# Minibinder design against a DUF488 family protein from Glutamicibacter

Target sequence: MTEILIKRAYTEPSDHDGYRILVDRLWPRGLTKAALGLDQWAKSLAPSSELRKAWNHDTDQFEQFAAQYKDELNQNAAVDEFLELVDPMPTITLVYAARNEQANHAMVLREYLLEQLKLR

Starting binder: QAALASLSAEERREYRRRRLEIYLEFLLRRLERRRARAERRERTEEGREEREEDEDEIEIIELALERLLRKMRAMAQ

Computed backbone of the complex, before any changes:
């Protein structure tokens, strides 16, 4: 089963990252496409602009955000397409810009994708 | 499916080469699809934002191909 890692965009890419996917709607400030070393920019997997603005990066609201983001993912046709794409890959890395490494959307997405892969 | 540790050095190198070849075919197919979509979208003004997104994806794929070809060349040496 595919290994899913997460890594901040501002951390140096590694050969161990495998297939690297940016899962932010907005491009990380100050990074070039060459420097980021992406294989894919999957805006469709990021939280909606409305949800991102509503969360305001408040850790007290992270559980509510996570539930709402999972609801968006449940209705997102791009998820099944993405899972088929990455299924044959041994390792993928979800790249994100958020500063809080302990409470961010990439963590929620990783958990969600792993659960979906188990069901397949 | 045999674990990589049970393979000879030559067998492990061939396995890795095959994985890179599969990935190369994948990137080339994605690039073709994105270029075709971008060409179709240039026909309407309503698709301008979508065309900009296609251009970003195409550049990302092209850079990924450049990195991949460099890796494959290094393995051949």
């Amino acid at each position: 089963m595919t290994e899913i890692l997460i890594k901040r965009a501002y951390t140096e890419p590694s050969d161990h990252d495998g297939y690297r996917i940016l899962v932010d709607r907005l491009w990380p400030r100050g990074l070039t496409k060459a420097a980021l070393g992406l294989d894919q920019w999957a805006k469709s997997l990021a939280p909606s602009s409305e949800l991102r603005k509503a969360w305001n990066h408040d850790t007290d609201q992270f559980e509510q955000f996570a539930a709402q983001y999972k609801d968006e993912l449940n209705q997102n046709a791009a998820v099944d397409e993405f899972l088929e794409l990455v299924d044959p890959m041994p390792t993928i890395t979800l790249v994100y810009a958020a500063r809080n490494e302990q409470a961010n959307h990439a963590m929620v997405l990783r958990e969600y994708l792993l659960e979906q892969l188990k069901l397949r | 499916q045999a674990a990589l540790a049970s393979l000879s050095a030559e067998e492990r190198r061939e396995y890795r080469r095959r994985r890179l070849e599969i990935y190369l075919e994948f990137l080339l197919r994605r690039l073709e699809r994105r270029r075709a979509r971008a060409e179709r979208r240039e026909r309407t003004e309503e698709g301008r934002e979508e065309r900009e997104e296609d251009e970003d994806e195409i550049e990302i794929i092209e850079l990924a191909l450049e990195r991949l070809l460099r890796k494959m060349r290094a393995m051949a040496q």

All structures and outcomes here are computer predictions, and none has been confirmed by experiment.

## Round 1: L7M and E57H

With L7M and E57H, the modelled interface deteriorates sharply. Binder loop position 7 has no steady contact either way. In helix 3, H57 packs against target W41, which E57 only grazes, but binder D56 loses that tryptophan. Binder Y23 trades its hydrogen bond to target D39 for contacts with M89 and T91. These mixed changes do not explain so large a decline.

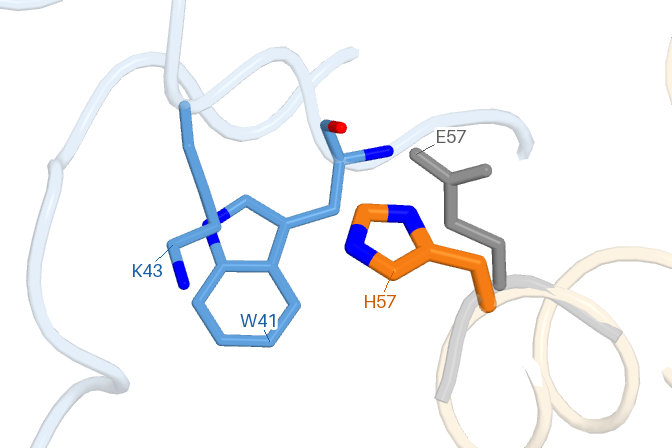
E57H beside target W41 and K43, with the old side chain gray, the new one orange and target residues blue. Each close-up shows one of several predicted models, with close polar atoms joined by dashes; the text counts only contacts that most of the models share.

## Round 2: E57H and K71M

Pairing E57H with K71M also makes the modelled interface much worse, leaving no reliable pose. The original helix 3 residues only brush target W41 and D15, respectively. The histidine, shared with round 1, is a suspect, though it is not tested alone.

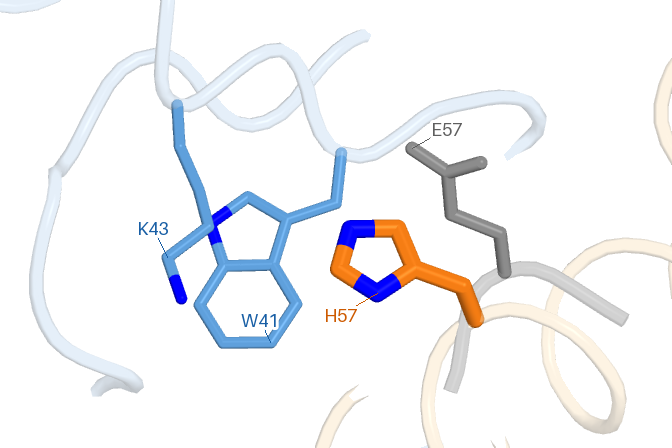
E57H with target W41 and K43.

## Round 3: E59Q and A64P

The modelled interface deteriorates badly under E59Q and A64P, and the binder cannot be placed with confidence. Glutamine removes the charge that binder E59 pairs with target K33. Proline, replacing an alanine near target L38 and D39, may distort helix 3. Either could be responsible.

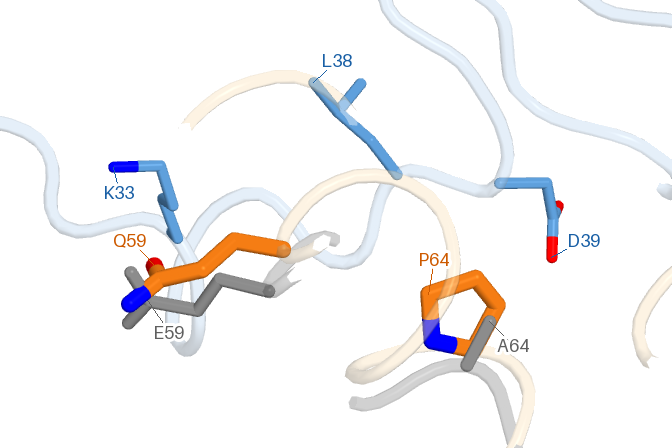
E59Q and A64P laid onto the earlier pose, with target K33, L38 and D39.

## Round 4: D56N, E59K and A64I

D56N, E59K and A64I together cause a steep deterioration, with no dependable pose. Binder D56 and E59 both form salt bridges with target K33. Neutralizing one and reversing the other plausibly turns attraction into repulsion, while isoleucine may crowd the target loop beside binder position 64.

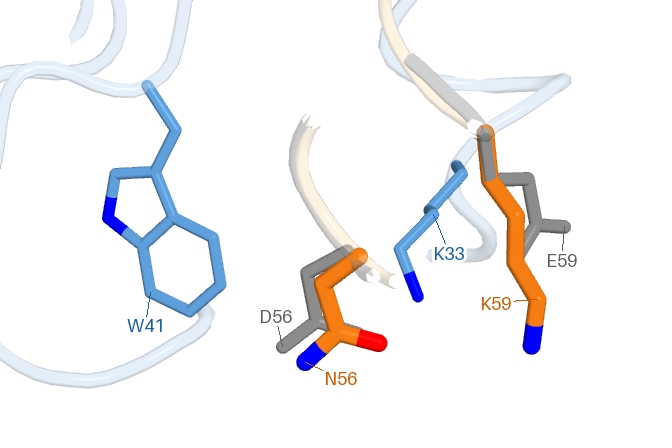
D56N and E59K laid onto the earlier pose, with target K33 and W41.

## Round 5: A2K and E10D

A2K and E10D leave the modelled interface essentially unchanged. These positions, in binder helices 1 and 2, make no steady target contact before or after. The starting design remains the running best.

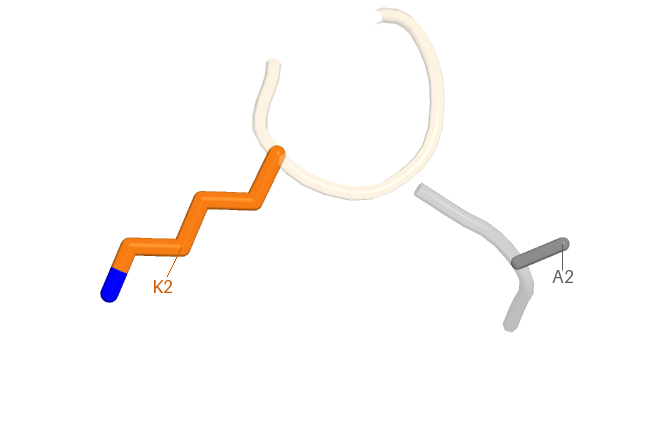
A2K, with the old binder laid onto the new pose and no target residue close enough to draw.

## Round 6: R30H and R67K

After R30H and R67K, the modelled interface deteriorates severely and the pose becomes uncertain. Binder R30, in helix 2, hydrogen-bonds to the backbone of target D39. Binder R67, in helix 3, bonds to the target backbone at G37 and L38 and forms a salt bridge with D39. Lysine keeps the charge but lacks arginine's broad array of hydrogen-bond donors, which may matter, although the swaps are not separated.

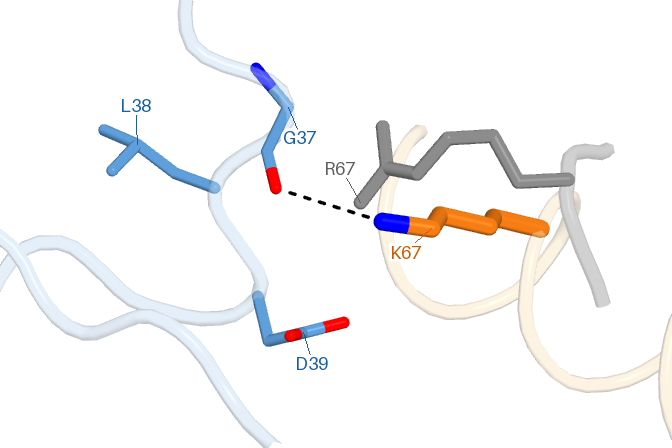
R67K with target G37, L38 and D39.

## Round 7: R17M, F26A and R30L

With R17M, F26A and R30L, all in helix 2, the modelled interface improves. Binder position 17 stays out of contact. A26 keeps target L85 but gives up the phenylalanine's contacts with Y19 and M89. L30 exchanges the arginine's backbone hydrogen bond for packing against target Q40 and L85. Binder I22 now reaches target P88 and M89, and binder Y23 gains M89 while losing its bond to D39.

The smaller residue may let the helix settle against this nonpolar patch, with leucine adding cover, but no swap can be credited alone. All three carry forward in the new running best.

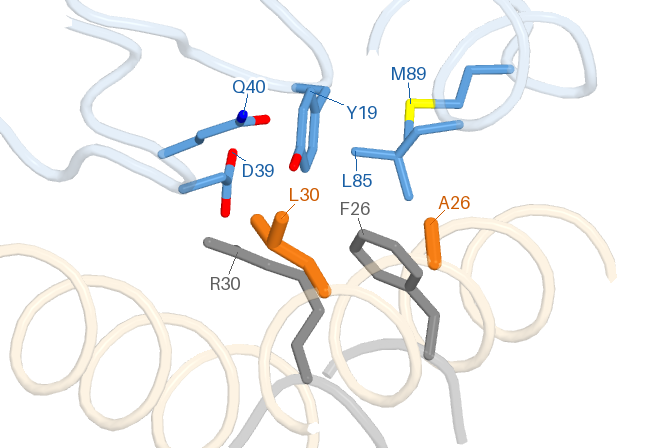
R30L and F26A with target Y19, D39, Q40, L85 and M89.

## Round 8: Q1S and K71M

Q1S and K71M make little difference to the modelled interface, and neither is kept. Binder position 1 has no steady contact in either version. Methionine removes the salt bridge that binder K71 now makes with target D15, so that pairing appears dispensable. This also points toward E57H in round 2, although the background differs.

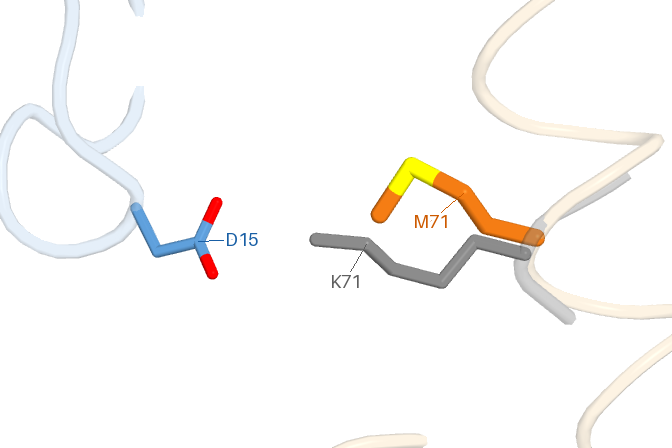
K71M with target D15.

## Round 9: L30I, R33F and R67A

The combination of L30I, R33F and R67A brings a sharp deterioration and no trustworthy pose. Isoleucine reshapes the binder's packing against target Q40 and L85, and phenylalanine puts a nonpolar ring beside target E81 and E84. Alanine cannot make any of binder R67's side-chain bonds to the target's G37–D39 loop, a plausible cause that echoes round 6.

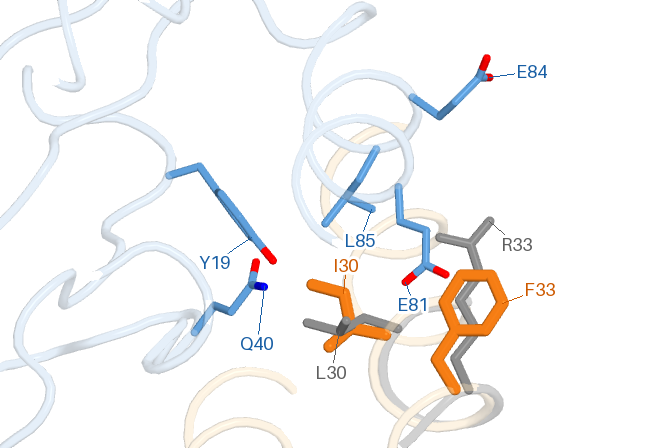
L30I and R33F with target Y19, Q40, E81, E84 and L85.

## Round 10: R33K, R34M and A64L

R33K, R34M and A64L make the modelled interface deteriorate heavily, again leaving the pose unresolved. In binder helix 2, R33 pairs with target E84 and R34 with target E81. Lysine preserves a positive charge, whereas methionine does not. Binder A64 rests against target D39, where leucine may be too bulky.

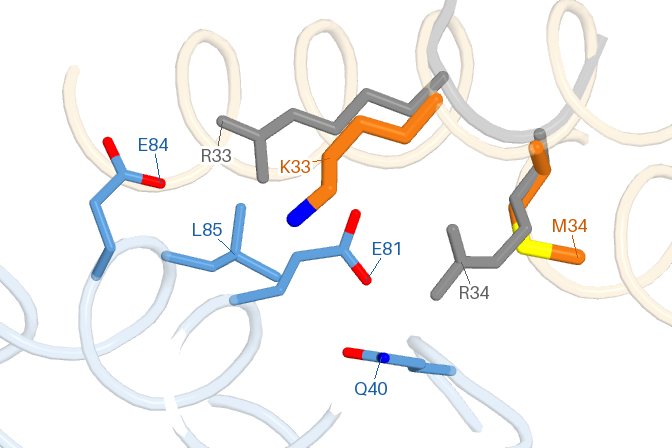
R33K and R34M laid onto the earlier pose, with target Q40, E81, E84 and L85.

## Round 11: E42P and E53D

E42P and E53D improve the modelled interface. Binder loop position 42 makes no steady contact, though proline could stiffen the turn. In helix 3, E53 has been only grazing target K43, and the shorter D53 packs against it and forms a salt bridge. Binder D56 switches its salt bridge from target K33 to K43, and binder E57 packs against target W41. Better placement of the acids is a likely explanation, but the proline may contribute. Both swaps join the running best.

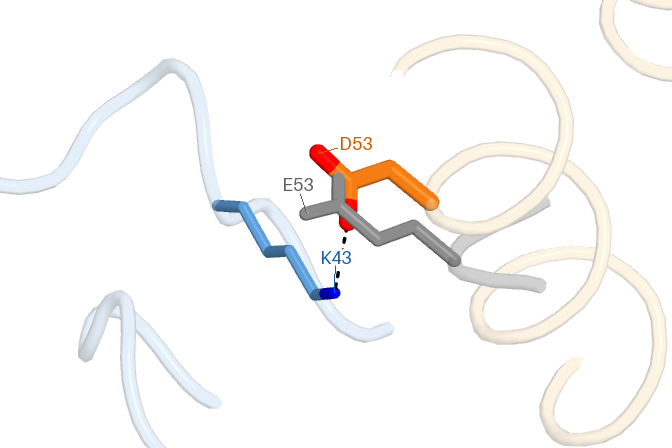
E53D with target K43.

## Round 12: R29Q and R33Q

The modelled interface holds steady with R29Q and R33Q, which are not retained. Binder position 29 loses a marginal contact with target E84, and Q33 gives up the salt bridge to E84, merely brushing E81. That bridge seems optional.

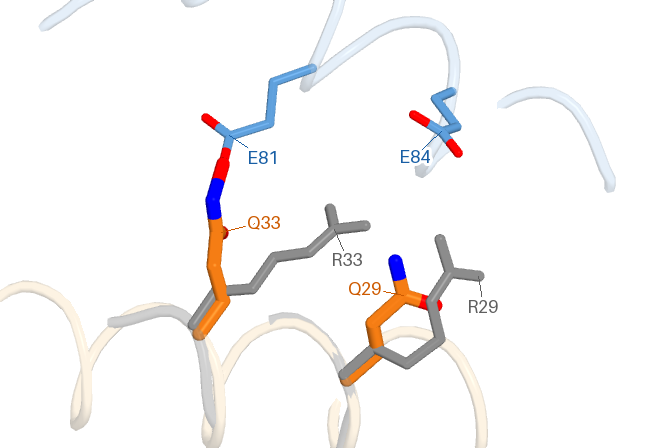
R33Q and R29Q with target E81 and E84.

## Round 13: Y15F, Y23R and E57H

Under Y15F, Y23R and E57H, the modelled interface deteriorates. Binder position 15 stays clear of the target. In helix 2, Y23 lies against target G18, Y19, M89 and P90 and hydrogen-bonds to the T91 backbone. Arginine keeps only G18 and Y19, suggesting that a ring suits this surface better. H57 adds a bond to the target W41 backbone and touches K43, but binder D53 and D56 lose packing there. Both Y23R and E57H may contribute.

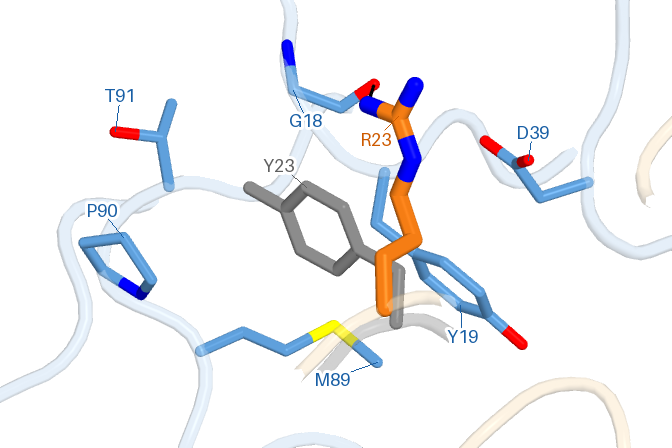
Y23R with target G18, Y19, D39, M89, P90 and T91.

## Round 14: A2K, A5R and R33A

A2K, A5R and R33A leave the modelled interface about level, so the running best stands. The helix 1 swaps make no steady contact. Binder A33 abandons target E84 at no evident cost, so losing that bridge probably does not explain rounds 9 and 10.

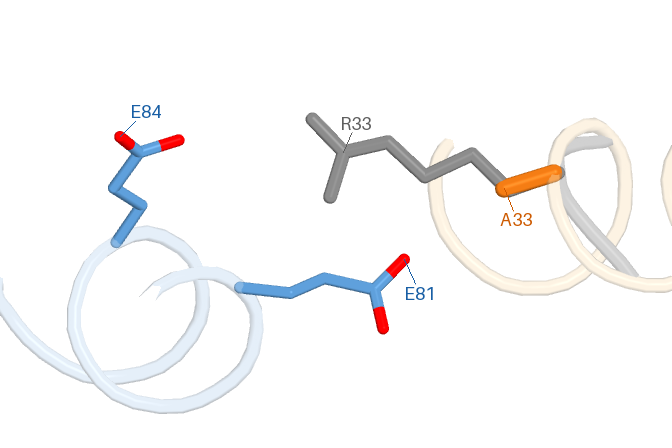
R33A with target E81 and E84.

## Round 15: A2K and I61F

The modelled interface deteriorates with A2K and I61F. Binder K2 is out of contact and tolerated in other rounds, which implicates the phenylalanine. In helix 3, I61 only skims target D39, whereas F61 packs against Q40, and binder L30 loses that contact. The ring may displace a better-fitting partner.

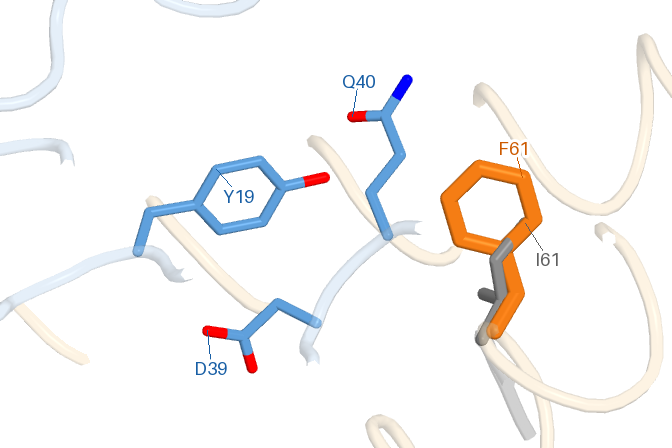
I61F with target Y19, D39 and Q40.

## Round 16: A2K and A76R

A2K and A76R have no appreciable effect on the modelled interface. Both sit near the binder's ends without steady target contacts, and neither carries forward.

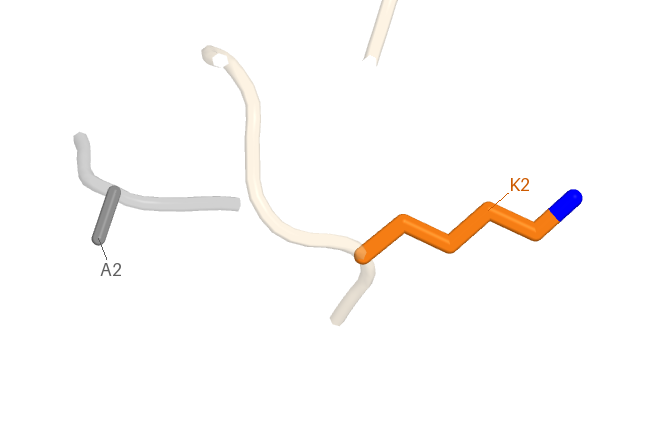
A2K, with the old binder laid onto the new pose and no target residue near enough to show.

## The resulting design

The overall best comes from round 11 and carries R17M, F26A, R30L, E42P and E53D. Its modelled interface is confidently predicted and greatly improved over the start.

Final binder: QAALASLSAEERREYRMRRLEIYLEALLRLLERRRARAERRPRTEEGREEREDDEDEIEIIELALERLLRKMRAMAQ

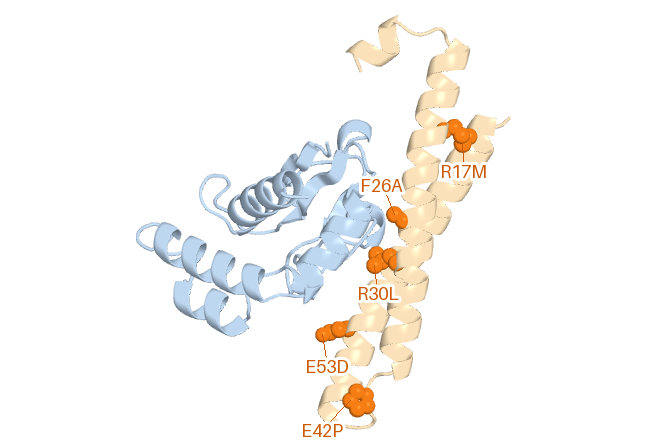
The whole final complex, with the target pale blue, the binder pale orange and side chains that differ from the start as orange spheres.

## What this target wants

On binder helix 2, the predictions favor nonpolar packing against target Y19, L85 and P88–P90, supplied by I22, an aromatic Y23, a small A26, L27 and L30. Binder R34 pairs with target E81, while positions 29 and 33 tolerate losing their charge.

On helix 3, they favor acids at 53, 56 and 59 facing target K43 and K33, with E57 against target W41. Binder I60, never varied, packs among target W27, K33, L38, Q40 and W41. A small A64 and the hydrogen-bonding R67 meet the target's G37–D39 loop.

The predictions argue against a bulky ring at binder position 61, histidine at 57, arginine at 23, larger residues or proline at 64, and replacing E59 or R67. These warnings come from combined swaps, so each remains an inference. Swaps near the binder's ends offer no predicted gain.